# Nanobody substitutions against a bacterial DUF5680 domain-containing protein

Target, a DUF5680 domain-containing protein: MRTFAHRLPPSCRTRQLEYRDGLFFYRGVYVGMGYFVGQEIVYYEDQPGWSMSYAGGVVPAISNRVEIGTIYIFLRMALRHVPADQPYRGPQLFRDGLYLYTNHSQGTLDDFSGHEIIACDQHKVYELQYAGGFLR

Starting nanobody, numbered sequentially along the chain: QVQLVETGGGLVQAGGSLRLSCATSGFTFSTFDMGWYRQAPGKERELVASILSDGSTYYADSVKGRFTISRDNAKNTISLEMNSLKPDDTAVYYCNIELPFGRPAANWGQGTQVTVSS

In silico complex, binder last:
Amino acid sequence: MRTFAHRLPPSCRTRQLEYRDGLFFYRGVYVGMGYFVGQEIVYYEDQPGWSMSYAGGVVPAISNRVEIGTIYIFLRMALRHVPADQPYRGPQLFRDGLYLYTNHSQGTLDDFSGHEIIACDQHKVYELQYAGGFLR
Amino acid sequence: QVQLVETGGGLVQAGGSLRLSCATSGFTFSTFDMGWYRQAPGKERELVASILSDGSTYYADSVKGRFTISRDNAKNTISLEMNSLKPDDTAVYYCNIELPFGRPAANWGQGTQVTVSS
Repeated sequence: MRTFAHRLPPSCRTRQLEYRDGLFFYRGVYVGMGYFVGQEIVYYEDQPGWSMSYAGGVVPAISNRVEIGTIYIFLRMALRHVPADQPYRGPQLFRDGLYLYTNHSQGTLDDFSGHEIIACDQHKVYELQYAGGFLR
Repeated sequence: QVQLVETGGGLVQAGGSLRLSCATSGFTFSTFDMGWYRQAPGKERELVASILSDGSTYYADSVKGRFTISRDNAKNTISLEMNSLKPDDTAVYYCNIELPFGRPAANWGQGTQVTVSS
């Protein structure tokens, strides 16, 4: 029996998500926990049509599991406020208490890149970079 | 094909209770995080509660202590038990899958109306 107090989630090492909605098929995969990398691919009529890759995580100076967990709870809150026209990451700005999420993106759904940061009390605790677009 | 069907809404007096259910199909339910959302007239859709594939739960502050989210991986369903309902809980309630890290999928079901009278 693994101890629940120190346990990484059973899917922490690799997480794979797939679903179909009409002519669209979504496939997402990411690996890691404190630092992670991942990719999403959207297929249209079974041809790959759009993708995003990302890499980042909690800054190396933070190794306390409770603190890491709190940062990812906040990240989940922020990512639920996605902009309708850029639904692949979070809003330009989201604040809850001492936590501030910011997202600096360039481009559009067709061809984009961006950089998101979480600060706690003005100190960076998380950073992630992403890029993607239509595949051709 | 993803399908999400919300049921269990209705008209209830303040202080009452309702239980919502979300029947899902067309995906590997046990691997997805799921959420309940609501949208009142003239407002943006907001998260009510989330339940991760590992069973961990999160609640909006406005519903903590009153609402309970649960999942049944054998039946591919999530539920929302709503107690001590207030007029401010009046909304259309939706379930959805959550992409990494909490981002809801773009497509939504019909939802179920909850109306709480004073």

All structures and binding outcomes here come from computed models of the complex, not from measurements.

## 1. S56I+N107H

Is S56I+N107H harmful or helpful to predicted binding? Helpful, apparently, and this mutant becomes the baseline. In CDR3, H107 keeps the hydrogen bond that asparagine makes to target D21 and also rests against that residue. Binder V2 gains contact with target D21, and binder A105 with target Y19. Position 56 in CDR2 has no lasting contact before or after. The histidine is a plausible cause, but neither substitution is tested alone.

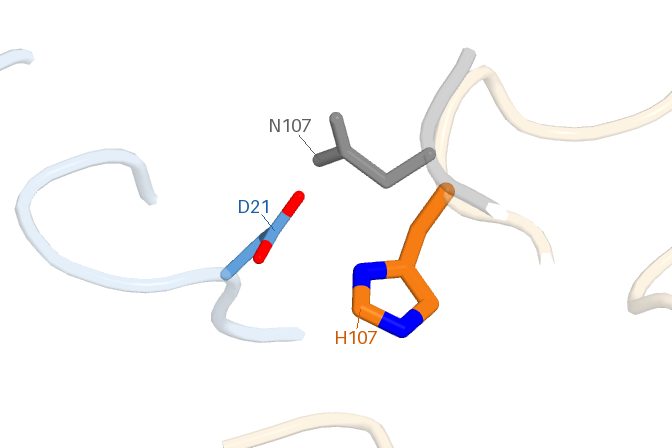
N107H beside target D21, with the old side chain gray, the new one orange and target residues blue. Only one of the repeated predictions is pictured each time, with dashes for its possible hydrogen bonds; the description keeps to bonds found in a majority of the models.

## 2. Y58M+H107N

Is predicted binding better after Y58M+H107N, or not? It is worse. In CDR2, M58 keeps tyrosine's contact with target I73 and adds target R76 on the same helix. However, N107 now touches target D21 without a hydrogen bond, and binder V2 loses its contact there. Either the looser hold on the aspartate or the missing aromatic ring could be responsible.

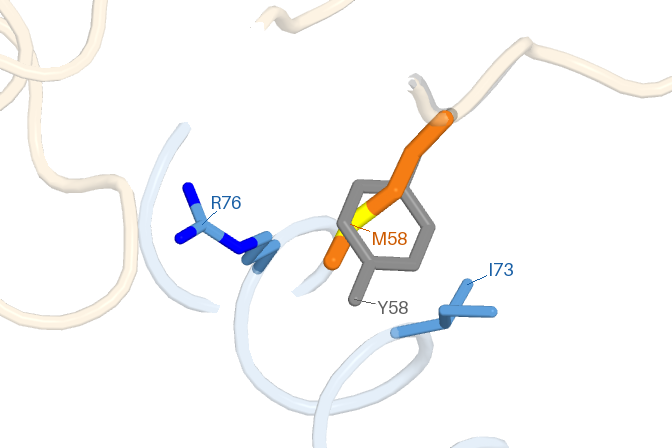
Y58M with target I73 and R76.

## 3. S53G

Is the interaction with the target likely to be reinforced by S53G? No, it is likely left as is, and the baseline stays. Serine and glycine at this CDR2 position both only graze target R15, so the hydroxyl seems dispensable. In the framework, binder R45 gains a backbone hydrogen bond to target R80 while binder L47 loses contact with it.

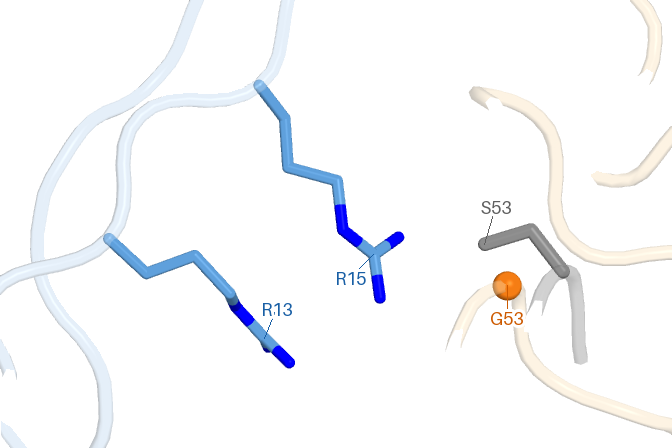
S53G near target R13 and R15.

## 4. Y58S+G102N

Does Y58S+G102N compromise binding? Yes, the model predicts that it does. The small S58 gives up tyrosine's contact with target I73 and only brushes target R76. In CDR3, G102 scarcely meets the target helix, whereas N102 hydrogen-bonds to target R76 and lies against it and L79. These new contacts may fail to repay the lost ring, or the asparagine may itself strain the loop.

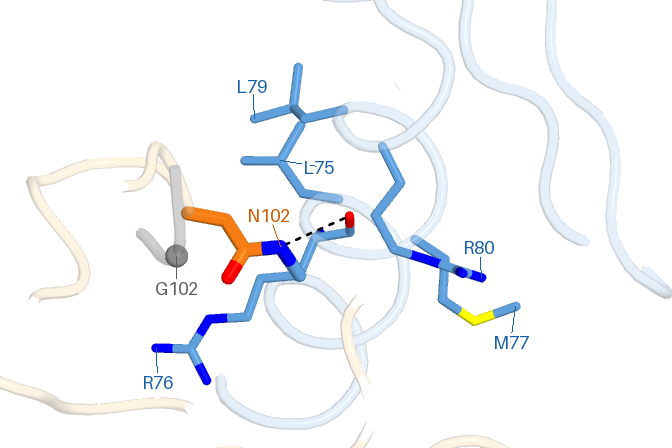
G102N beside target L75, R76, M77, L79 and R80.

## 5. F32N+R103N

Is the F32N+R103N mutant a stronger or weaker binder than the baseline? Much weaker, by prediction, with no reliable docking. In the baseline, F32 in CDR1 covers target strand residues L17, E18 and Y19, while R103 in CDR3 forms a salt bridge with target E40. Asparagine supplies neither a broad nonpolar face nor a positive charge, so either loss could matter.

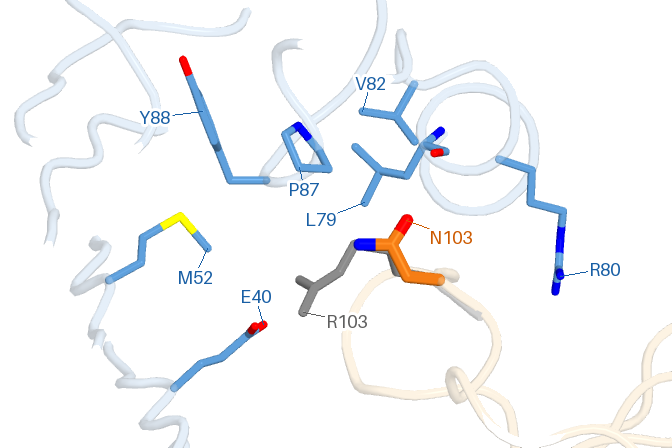
R103N with target E40, M52, L79, R80, V82, P87 and Y88.

## 6. F32Y

Is predicted binding preserved, improved or reduced following F32Y? Greatly reduced, and the model finds no convincing placement for the nanobody. The only addition is a hydroxyl on the ring that lies over target L17, E18 and Y19. This suggests a close-fitting site with little tolerance for extra length or polarity.

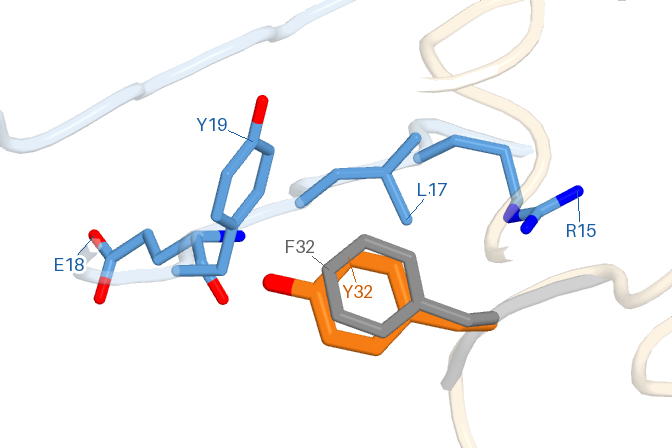
F32Y laid onto the earlier design's pose, with target R15, L17, E18 and Y19.

## 7. I97T+F101V

Is I97T+F101V harmful or helpful to modelled binding? Neither, apparently, so the baseline stays. In CDR3, T97 loses isoleucine's contact with target Y19, but V101 still reaches target Y30, F36, Y72 and L75 and adds a backbone hydrogen bond to target R89. The nanobody shifts, trading several N-terminal contacts for others, including a salt bridge from binder D54 to target R65. A smaller hydrophobic residue seems workable at 101, at least in this combination.

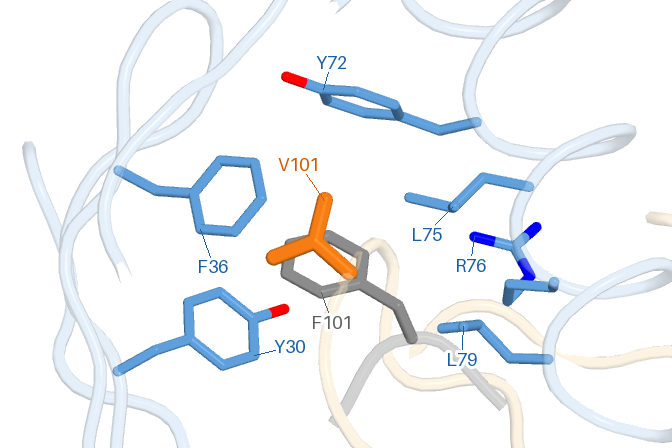
F101V among target Y30, F36, Y72, L75, R76 and L79.

## 8. F32I+Y58N

Is binding expected to be better after F32I+Y58N, or not? It is far worse, and no trustworthy pose emerges. Isoleucine is hydrophobic but lacks the flat ring that F32 lays on target L17, E18 and Y19. Asparagine removes the ring that Y58 sets against target I73. The blame cannot be divided, though all three replacements of F32 so far fare badly, hinting that its shape matters.

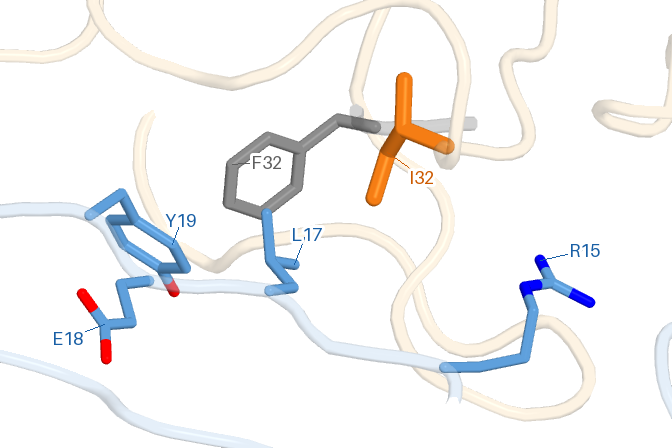
F32I with target R15, L17, E18 and Y19.

## 9. L52Q

Is the interaction likely to be reinforced by L52Q? Yes, likely reinforced, and this mutant is the new baseline. Both side chains at this CDR2 position make only glancing contact with target R76. Elsewhere, binder R103 gains a hydrogen bond to the backbone of target P87. A polar amide may suit an arginine's surroundings better than leucine does, but the local contacts do not explain the gain.

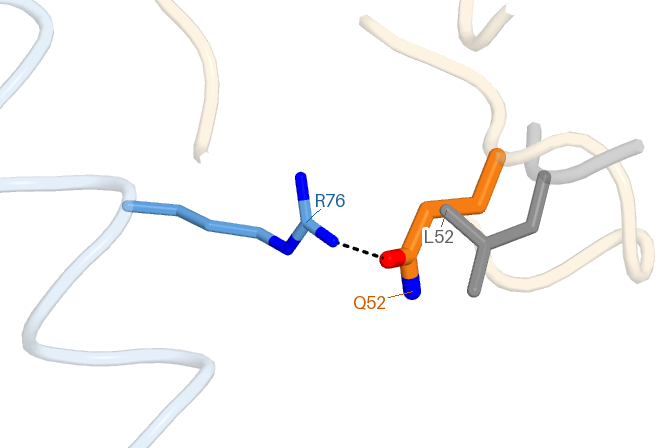
L52Q near target R76.

## 10. T31D+H107N

Does T31D+H107N compromise binding? Yes, predicted binding suffers. Position 31 in CDR1 hydrogen-bonds to target R15 through its backbone, and that bond survives the substitution. N107 again loses histidine's hydrogen bond to target D21, while binder V2 and A105 let go of target D21 and Y19, respectively. The echo of mutant 2 points toward position 107, although the new charge at 31 may contribute.

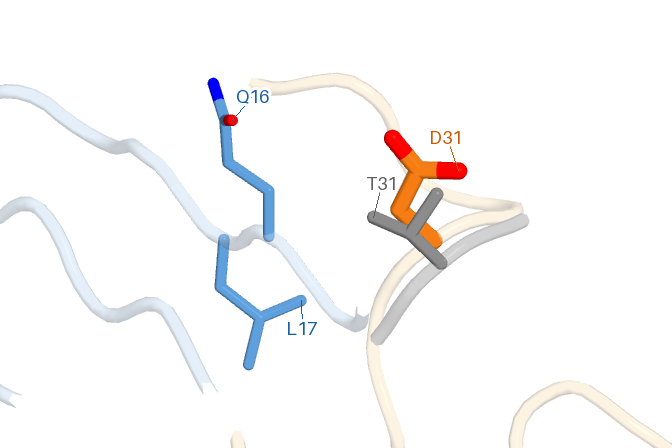
T31D beside target Q16 and L17.

## 11. L99W

Is the L99W mutant predicted to be a stronger or weaker binder than the baseline? Weaker. In CDR3, L99 sits against target Y19 and Y26, whereas tryptophan lies on target Q16, L17, G28, V29 and Y30. The nanobody shifts, and binder Q1 and V2 lose contacts with the target's R20 to G22 stretch. The large ring probably cannot fit where leucine does, and its new contacts do not compensate.

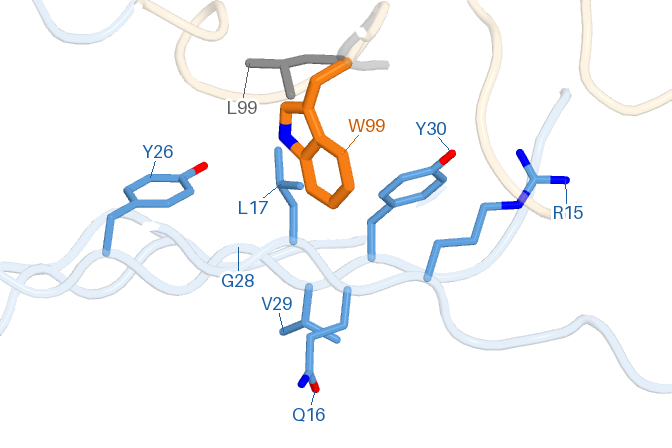
L99W with the old binder laid onto the new pose, showing target R15, Q16, L17, Y26, G28, V29 and Y30.

## 12. L99D+F101H

Is modelled binding preserved, improved or reduced following L99D+F101H? Sharply reduced, with no dependable pose. In the baseline, L99 meets target Y19 and Y26, and F101 meets target Y30, F36 and L75. Burying a charge and a polar ring against these largely nonpolar surfaces would probably be costly, though the two effects cannot be separated.

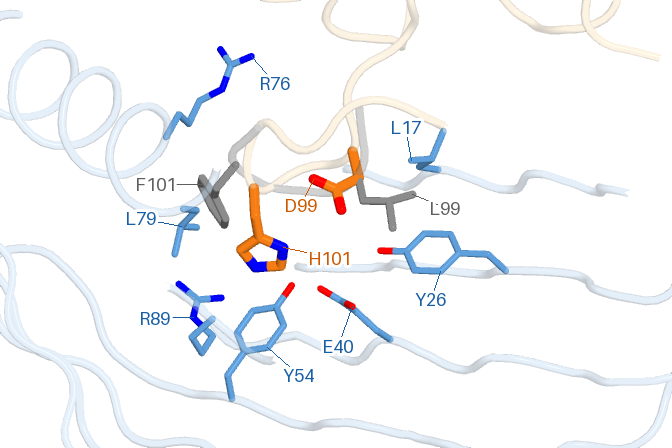
L99D and F101H with target L17, Y26, E40, Y54, R76, L79 and R89.

## 13. H107D

Is H107D harmful or helpful to predicted binding? Very harmful, apparently. A histidine that hydrogen-bonds to target D21 gives way to a negative charge beside that aspartate. Binder V2 and A105 also lose their respective contacts with target D21 and Y19. Repulsion, added to the lost hydrogen bond, is the likely explanation.

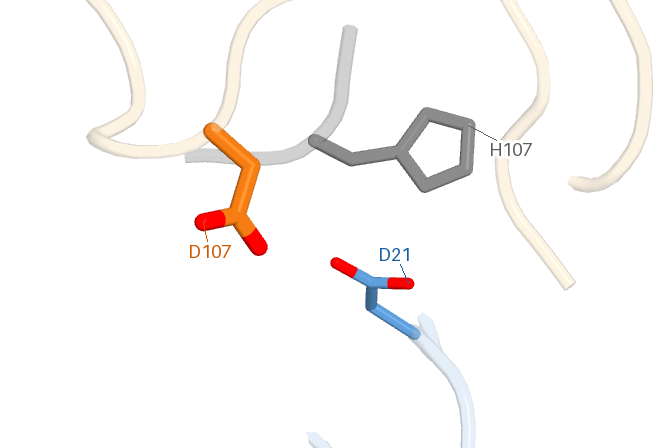
H107D beside target D21.

## 14. F27I+M34L

Is predicted binding better after F27I+M34L, or not? Better, yes, and both CDR1 substitutions enter the baseline. F27 skims target E18 and Y19, I27 skims only target Y19, and position 34 has no persistent contact either way. Binder R103 even loses its hydrogen bond to the backbone of target P87. The contacts do not account for the gain, which might come from packing within the nanobody.

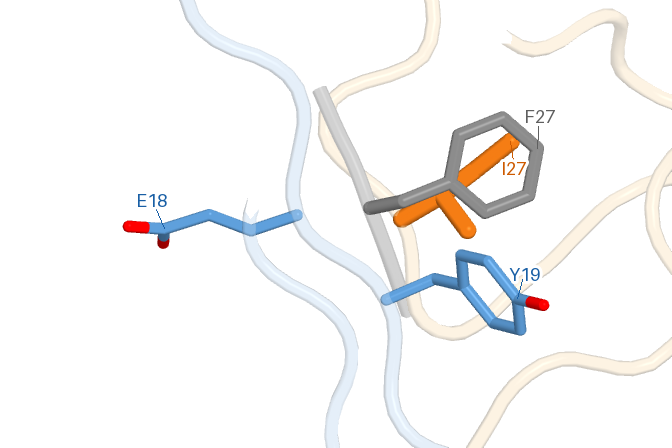
F27I near target E18 and Y19.

## 15. P104L

Is the interaction likely to be reinforced by P104L? No, it is likely to be severely undermined. Neither residue at this CDR3 position holds a contact with the target. Yet the nanobody shifts, and binder Q1 and V2 lose contacts with target Y19, R20 and G22, while CDR2 picks up target R65 and V66. Proline restricts the backbone, so it may hold the loop in shape.

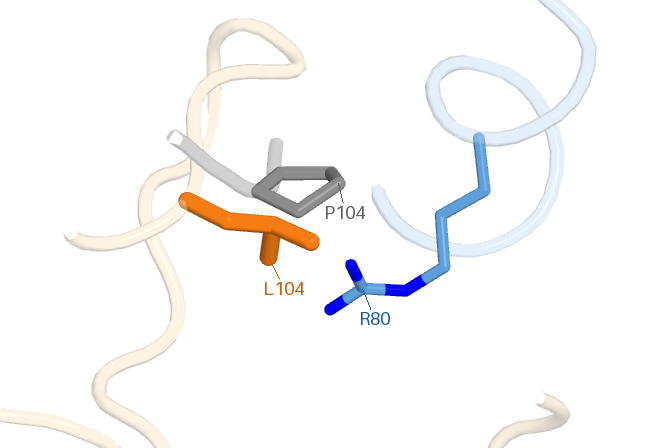
P104L near target R80.

## 16. I97L+G102L

Does I97L+G102L compromise binding? Yes, and the predicted loss is large. L97 retains isoleucine's contact with target Y19. L102 leans on target R76 but loses the backbone hydrogen bond that G102 makes to target R80 in the current baseline. A side chain may crowd the loop against the helix, though the altered branching at 97 could also contribute.

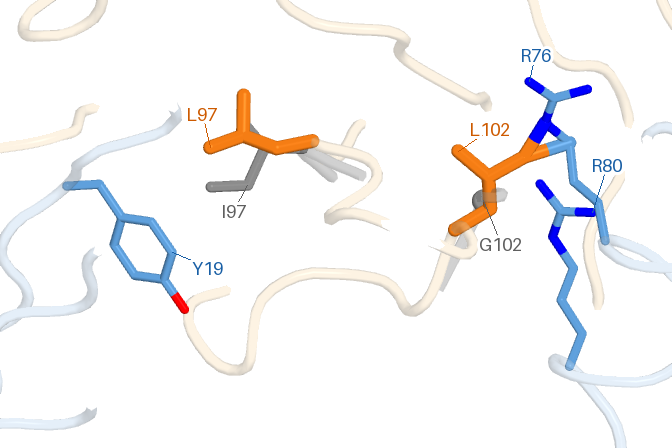
I97L and G102L with target Y19, R76 and R80.

## 17. G102E

Is the G102E mutant expected to be a stronger or weaker binder than the baseline? Far weaker. Glutamate might seem a natural partner for target R80, but it touches the arginine without forming a salt bridge. Glycine's backbone hydrogen bond disappears, and the nanobody docks differently. With the asparagine and leucine mutants, this suggests that position 102 needs glycine's small size or backbone freedom.

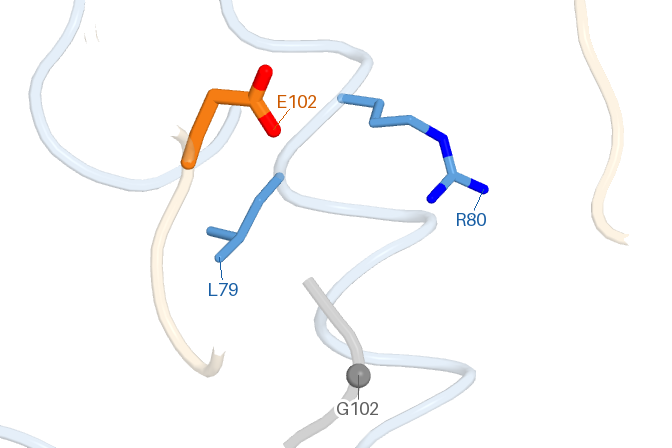
G102E with the old binder laid onto the new pose, showing target L79 and R80.

## 18. L99M+H107Y

Is predicted binding preserved, improved or reduced following L99M+H107Y? Heavily reduced, and the model settles on no credible pose. Methionine replaces the branched leucine against target Y19 and Y26 with a longer, more flexible chain. Tyrosine can donate a hydrogen bond but may reach too far to engage target D21 as histidine does. Either substitution could be responsible.

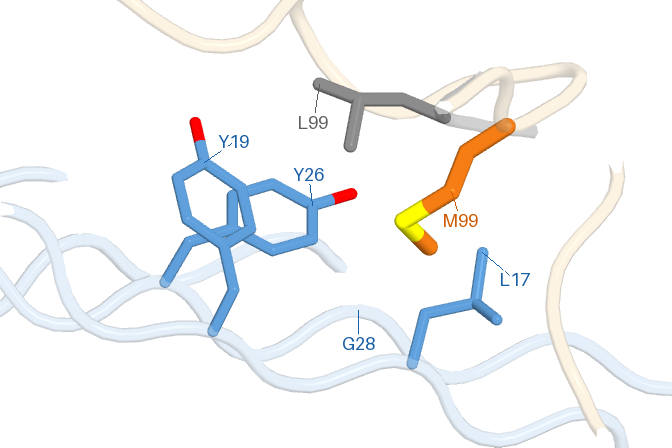
L99M laid onto the earlier design's pose, with target L17, Y19, Y26 and G28.

## The final design and what the target favors

The best design is mutant 14, which carries F27I+M34L+L52Q+S56I+N107H. It is predicted to bind far better than the starting nanobody, although confidence in its modelled interface is only moderate.

Final nanobody: QVQLVETGGGLVQAGGSLRLSCATSGITFSTFDLGWYRQAPGKERELVASIQSDGITYYADSVKGRFTISRDNAKNTISLEMNSLKPDDTAVYYCNIELPFGRPAAHWGQGTQVTVSS

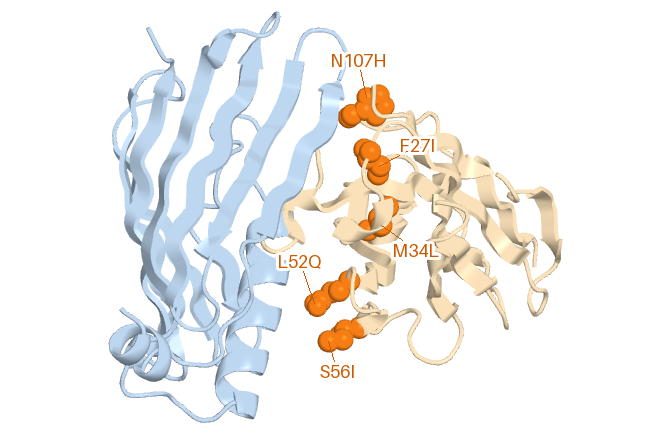
The final complex, with the target pale blue, the binder pale orange and side chains that differ from the start as orange spheres.

The predictions favor a hydrophobic CDR3 laid across the target's strands. Binder I97 and L99 meet target Y19, L99 also meets target Y26, and binder P100 covers target L17 and Y30. Binder position 101 seems to need a nonpolar side chain against target Y30, F36 and L75. Leucine fares best at 99, as do phenylalanine at 32 against target L17 and tyrosine at 58 against target I73, though much of that evidence comes from paired substitutions.

Around this core, the models favor complementary polar partners. Binder H107 and Q1 hydrogen-bond to target D21, and binder R103 pairs with target E40. Binder D33 and E98 form salt bridges with target R76 and R80, respectively, though neither is varied here. Glycine at 102 and proline at 104 appear to preserve the loop's fit, and glutamine is preferred to leucine at 52 on the rim.

The predictions argue against a negative charge facing target D21, tryptophan at binder position 99, even an added hydroxyl on binder F32, and replacing binder G102 or P104 in search of extra contacts.